# Editing a nanobody against a Bdellovibrio PRC-barrel protein

The target was a PRC-barrel domain-containing protein from an unclassified Bdellovibrio. Its site consisted mostly of strands, with hydrophobic surface bordered by charged residues.

Target sequence: MKLTSVAASLMISLFCLSAQAGKPTLICLFTDPTIRMVVLAKGEKIGQVGDMVTYEHYTTPGVMGYVTESFIKDGALSMKVSDIAEDDVILEVAFGKPGRDENTGRTYENAGLLKTAKDQVIVYGGCDLVP

Starting nanobody: QVQLVESGGGSVQAGGSLRLSCAASGQTSSVVFFGWFRQAPGKEREGVAALNPVFNRTYYADSVKGRFTVSLDNAKNTVYLQMNSLKPEDTALYYCAAATRYGSDRLEPSDFGYWGQGTQVTVSA

In silico complex, binder last:
């Protein structure tokens, strides 16, 4: 029997990005440039190989990819996300370490790091886990 | 509030090495970057190296890449700057700094809100 939780995800389920009932969703935001990533768990644990990931850059429509590698690196979850075009990204999440959005001053429960393979750029942000 | 205390400065001959230490205390869990900066007489303060303590990612000024290494001992909340192959142009007052907010540049002094008192490094020709 699955437990259903809808409390924290009400603001996010506008498009095809609706969280599955009883499955966690990880929502990450990075500033400069603005990037929003949503990891949609296939099962009960977030960040597994095969999880779907949306990637939205600036105001362009989001693209969808998948976690193709997942492991722990220096206490953080490291995920390789293959995009649908020509580049992969690395998303790292340090659970329990505060993330911070410089532009809005918002804090997140978890720190995030995004690295693009093409540009080798590292940006810092934050992630919230929605059960 | 973050407090920073540098040590390890001194005089060395060109080609020599020094290791600077920066003991951090206070609300260190809010730090997003530790940084090393330097200021030579008559010059503006410039970034040397920076480290993100959560992901252990490092950044260096071009002038010190390959010669300087920044590191962190989490158990001691101490940031180190290992300086090898020192040159006379490395002579400066070296500062440890901490930032609690992300900025647009990893080595921009104005992005760091907490500073130590500095430690002098002098490199003789």

All structures and binding outcomes here were predictions, and experiments might disagree. Numbering runs sequentially along each chain, and residues belong to the nanobody unless labelled as the target's.

Initially, all three binding loops (CDRs) touched target Tyr124, while Phe55 in CDR2 lay against target Ala94, Ala111 and Leu113. Each round modified the working design, the best so far.

## Round 1: Val53, Glu100, Phe102

With valine in place of Pro53, glutamate in place of Thr100 and phenylalanine in place of Tyr102, predicted binding ended up far worse. No reliable pose emerged. Pro53 had made no steady contact, but may have helped shape CDR2.

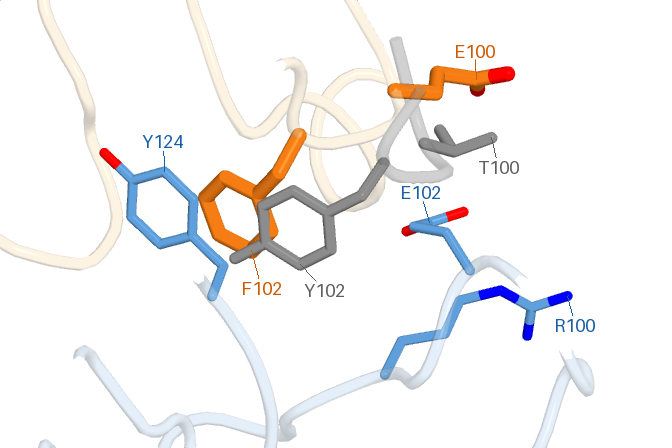
Positions 100 and 102 before (gray) and after (orange) substitution, with target Arg100, Glu102 and Tyr124 (blue). These views use one predicted model apiece and draw its polar contacts as dashes; the text counts only contacts that most of the models share.

## Round 2: Lys101, Asn102, Ile106

Lysine, asparagine and isoleucine in place of CDR3's Arg101, Tyr102 and Arg106 weakened predicted binding. The original residues had collectively touched target Glu102, Ile122 and Tyr124. The variant's placement was too uncertain to show what survived.

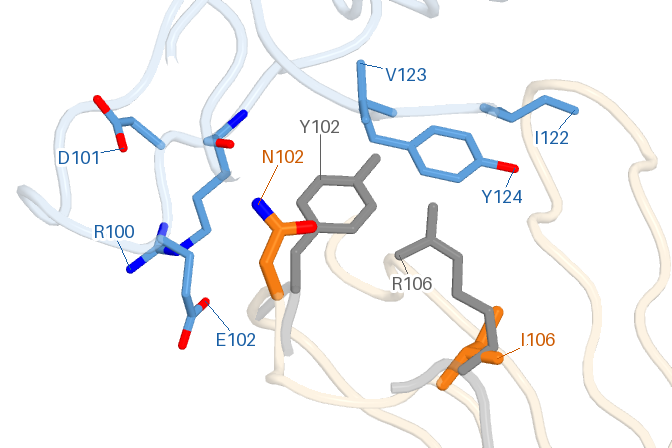
Asn102 and Ile106, overlaid on the earlier pose, with target Glu102, Ile122 and Tyr124.

## Round 3: Phe52, Pro54, Gly102

By the model's reckoning, phenylalanine, proline and glycine in place of Asn52, Val54 and Tyr102 made a far weaker binder. Asn52 and Tyr102 had rested against target Tyr124, and Val54 against target Lys97. Removing a ring while reshaping CDR2 plausibly disrupted that fit, though no dependable pose resulted.

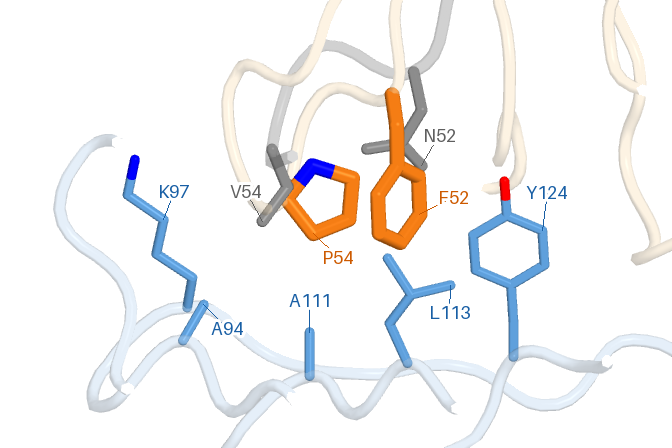
Phe52 and Pro54 with target Lys97, Leu113 and Tyr124.

## Round 4: Phe102, Pro105

Introducing phenylalanine in place of Tyr102 and proline in place of Asp105 gave a large improvement in predicted binding. This became the working design.

The pose shifted. Tyr102 had touched target Glu102 and Tyr124, whereas Phe102 nestled among target Asp101, Tyr108, Tyr124, Gly125 and Gly126. Pro105 met target Val121, where aspartate had lacked a steady partner. Ser30 gained a hydrogen bond, while Arg57 lost its salt bridge to target Glu92.

A ring without a hydroxyl is easier to bury, and proline may have steadied CDR3. Neither could take sole credit, particularly since Phe102 had also appeared in round 1.

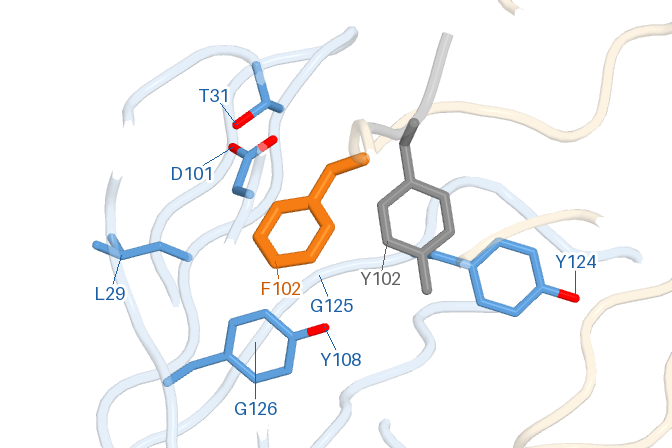
Phe102 with target Asp101, Tyr108 and Tyr124, the old binder overlaid on the new pose.

## Round 5: Thr31, Arg99, His100

With threonine, arginine and histidine in place of Val31, Ala99 and Thr100, predicted binding ended up better, and all three joined the working design.

His100 kept threonine's backbone hydrogen bond with target Glu102 and traded a second hydrogen bond for packing. Tyr114 also gained packing there, and Ser30 against target Gly99. Positions 31 and 99 made no steady contact before or after, so any contribution was presumably indirect.

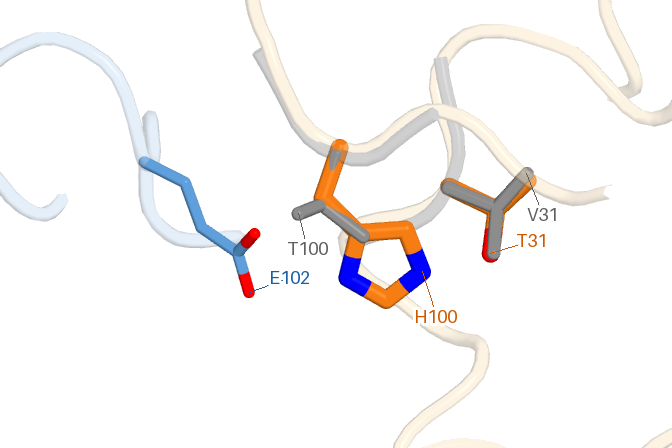
His100 and Thr31 with target Glu102.

## Round 6: Glu100, Tyr102

Glutamate in place of His100 and tyrosine in place of Phe102 greatly weakened predicted binding. Glu100 brought negative charge beside target Glu102, suggesting repulsion, and lost the backbone bond. Tyr102 retained the ring's packing but lost backbone hydrogen bonds to target Asp101 and Asn103.

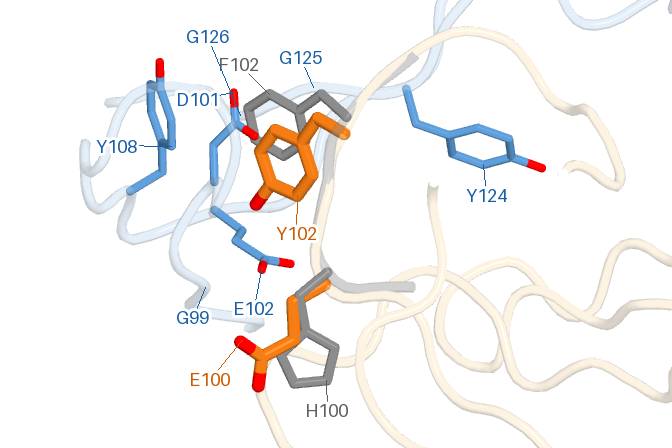
Glu100 and Tyr102 with target Asp101, Glu102 and Tyr108.

## Round 7: Thr105, His106

The model rated the variant with threonine in place of Pro105 and histidine in place of Arg106 a far weaker binder. Thr105 lost proline's contact with target Val121. His106 touched that valine instead, but gave up the salt bridge to target Asp32 that arginine made in the shifted pose. Neighbouring hydrogen bonds also disappeared, suggesting a loosened loop.

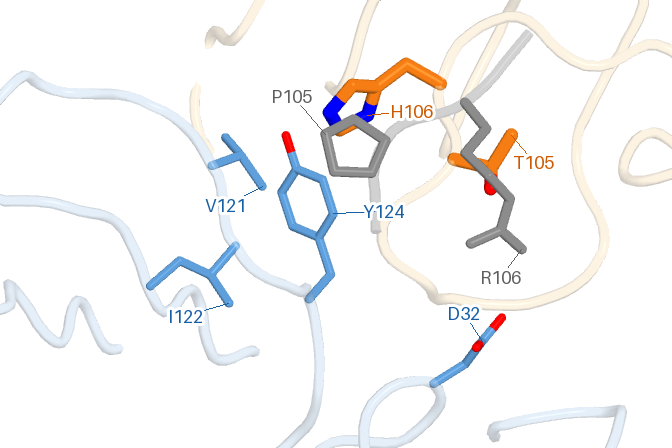
Thr105 and His106 with target Asp32 and Val121.

## Round 8: Ile55, Thr104

Putting isoleucine in place of Phe55 and threonine in place of Ser104 brought a steep decline in predicted binding. Phe55 had covered the patch around target Leu113, while Ser104 had hydrogen-bonded to the target backbone at Asp32 and Ile122. Branched side chains may have fitted poorly, but the pose was unresolved.

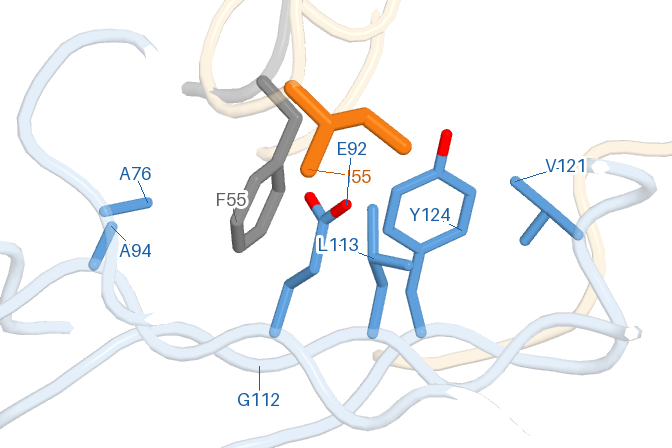
Ile55, overlaid on the earlier pose, with target Ala94, Leu113 and Tyr124.

## Round 9: Trp102, Ser103, Lys114

With tryptophan, serine and lysine in place of Phe102, Gly103 and Tyr114, modelled binding ended up far worse. Trp102 kept most of the packing but lost its backbone hydrogen bonds, Ser103 lost glycine's bond to target Thr31, and Lys114 let go of target Glu102. Extra bulk may have displaced the loop's backbone.

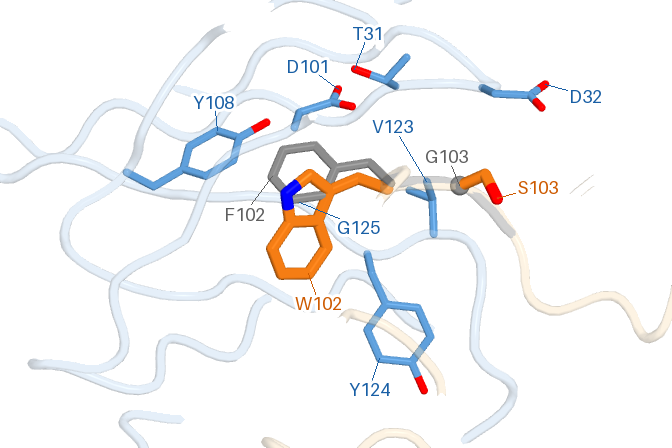
Trp102 and Ser103 with target Thr31, Asp32 and Tyr124.

## Round 10: Glu100, Gln102, Asp105

Glutamate, glutamine and aspartate in place of His100, Phe102 and Pro105 sharply weakened predicted binding. No trustworthy pose remained. Removing the ring and adding two acids near an already acidic surface were both plausible causes.

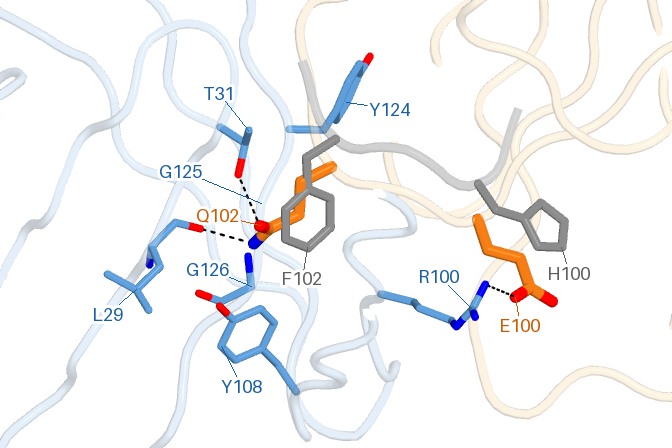
Glu100 and Gln102 with target Arg100, Tyr108 and Tyr124.

## Round 11: Arg102, Asp105

By the model's estimate, arginine in place of Phe102 and aspartate in place of Pro105 made a much weaker binder. Charges replaced two nonpolar groups that had met target Tyr108 and Val121, probably making burial costly. The nanobody could not be placed reliably.

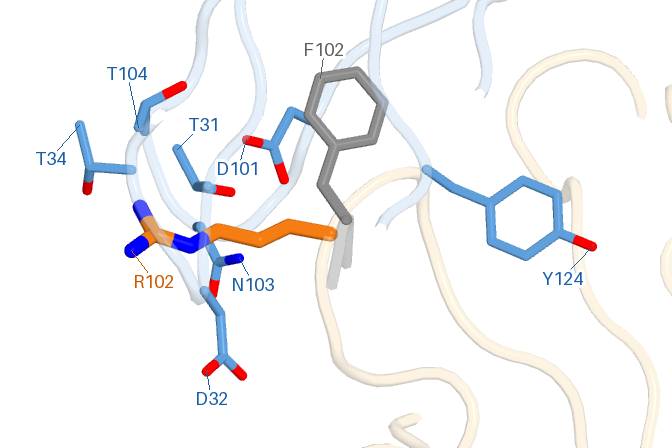
Arg102, overlaid on the earlier pose, with target Asp32, Asp101 and Tyr124.

## Round 12: Pro52, Tyr104

Introducing proline in place of Asn52 and tyrosine in place of Ser104 produced a large drop in predicted binding. The pose was uncertain. Tyrosine may have been too big for serine's spot against the target backbone, and proline may have distorted CDR2 beside target Tyr124.

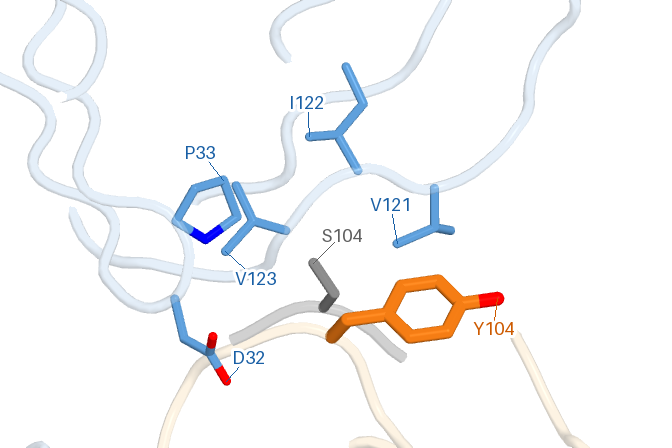
Tyr104 with target Asp32, Pro33 and Ile122.

## Round 13: Ala99, Arg100, Tyr102

With alanine, arginine and tyrosine in place of Arg99, His100 and Phe102, computed binding ended up worse. Arg100 kept histidine's contacts and added a salt bridge to target Glu102. However, Tyr102 lost its backbone hydrogen bonds, and Ser30 and Val32 lost contacts, which may have outweighed the charge pairing.

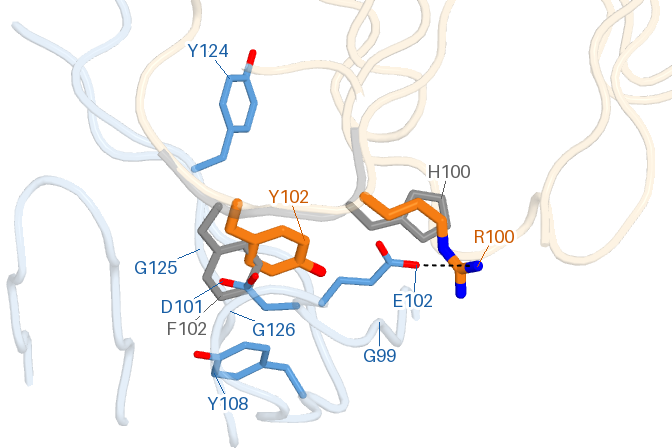
Arg100 and Tyr102 with target Asp101, Glu102 and Tyr108.

## Round 14: Tyr55, Phe59, Tyr102

Tyrosine in place of both Phe55 and Phe102, with phenylalanine in place of Tyr59, greatly weakened predicted binding. Two packed rings gained hydroxyls, while position 59, previously hydrogen-bonded to target Tyr124, lost its own. Without a credible pose, the cause stayed unclear.

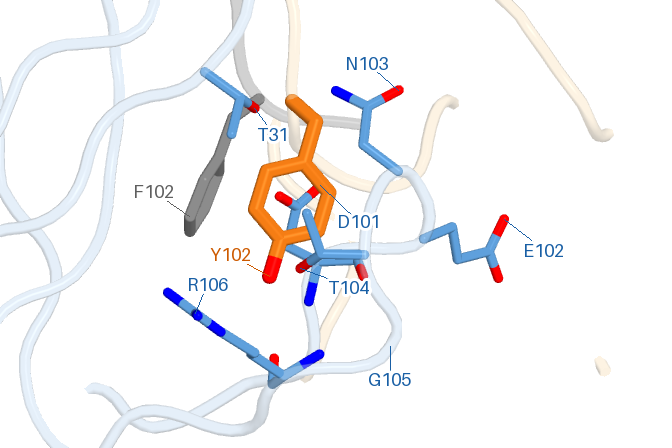
Tyr102, overlaid on the earlier pose, with target Asp101, Glu102 and Asn103.

## Round 15: Met57, Tyr102, Arg114

The model judged the variant with methionine, tyrosine and arginine in place of Arg57, Phe102 and Tyr114 a far weaker binder. Met57 still touched target Val121 but could not keep the salt bridge to target Asp119. Tyr102 lost the bond to target Asn103, and Arg114 lost target Glu102 despite their opposite charges.

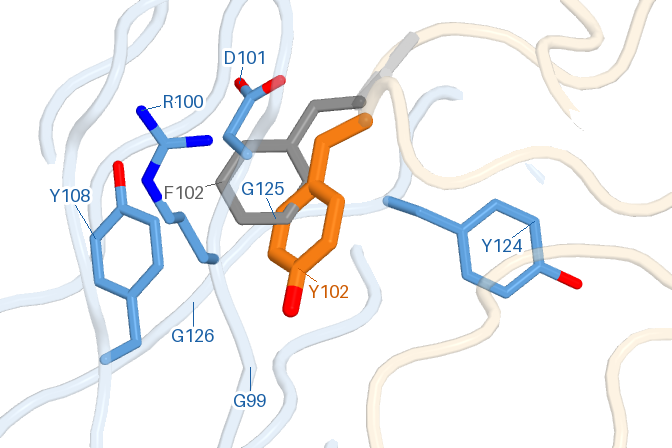
Tyr102 with target Asp101, Tyr108 and Tyr124.

## Round 16: Ser52, Lys59

Putting serine in place of Asn52 and lysine in place of Tyr59 gave a large decline in predicted binding. Ser52 still touched target Tyr124, but Lys59 lost tyrosine's hydrogen bond to it, making position 59 the likelier cause. Arg101 also lost its bond to target Asn103.

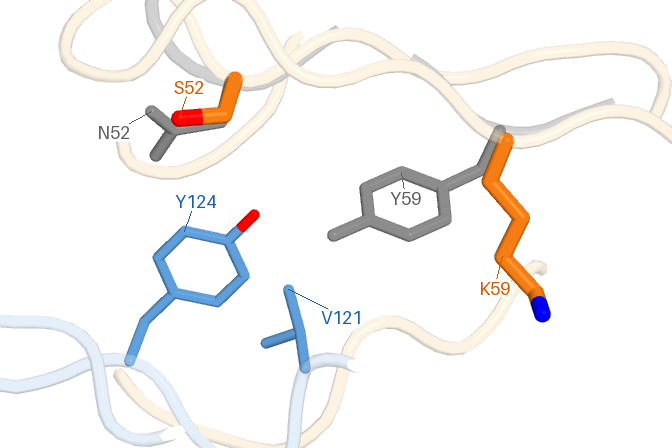
Ser52 and Lys59 with target Val121 and Tyr124.

## What this target wants

The best design came from round 5, carried Thr31, Arg99, His100, Phe102 and Pro105, and was predicted to bind far better than the start.

Final sequence: QVQLVESGGGSVQAGGSLRLSCAASGQTSSTVFFGWFRQAPGKEREGVAALNPVFNRTYYADSVKGRFTVSLDNAKNTVYLQMNSLKPEDTALYYCAARHRFGSPRLEPSDFGYWGQGTQVTVSA

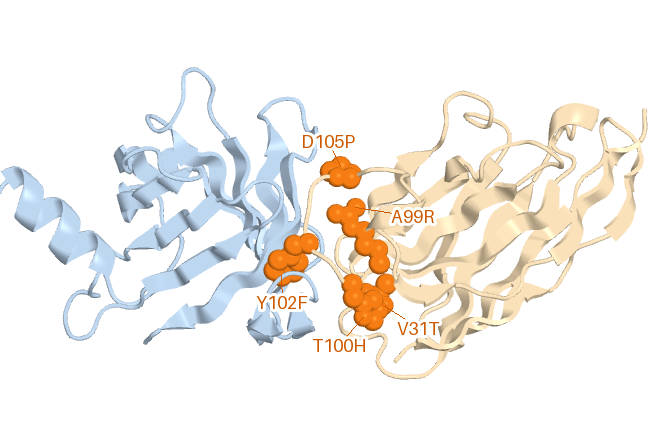
The final complex, with the target pale blue, the nanobody pale orange and substituted side chains as orange spheres.

The predictions favored two nonpolar rings: Phe55 on the patch around target Leu113, and Phe102 against target Tyr108 and Tyr124. Val32, Phe33, Asn52 and a hydrogen-bonding Tyr59 also surrounded target Tyr124. In CDR3, they favored small residues at 103 and 104 for bonding to the target backbone, followed by proline. At the edges, Arg57 and Arg106 paired with target Asp119 and Asp32, while His100 and Tyr114 held target Glu102.

The predictions argued against acid at 100, polar or larger replacements for Phe102, added bulk at 103 or 104, and giving up Pro105 or the salt bridges. Because every round combined substitutions, each single-position preference remained an inference.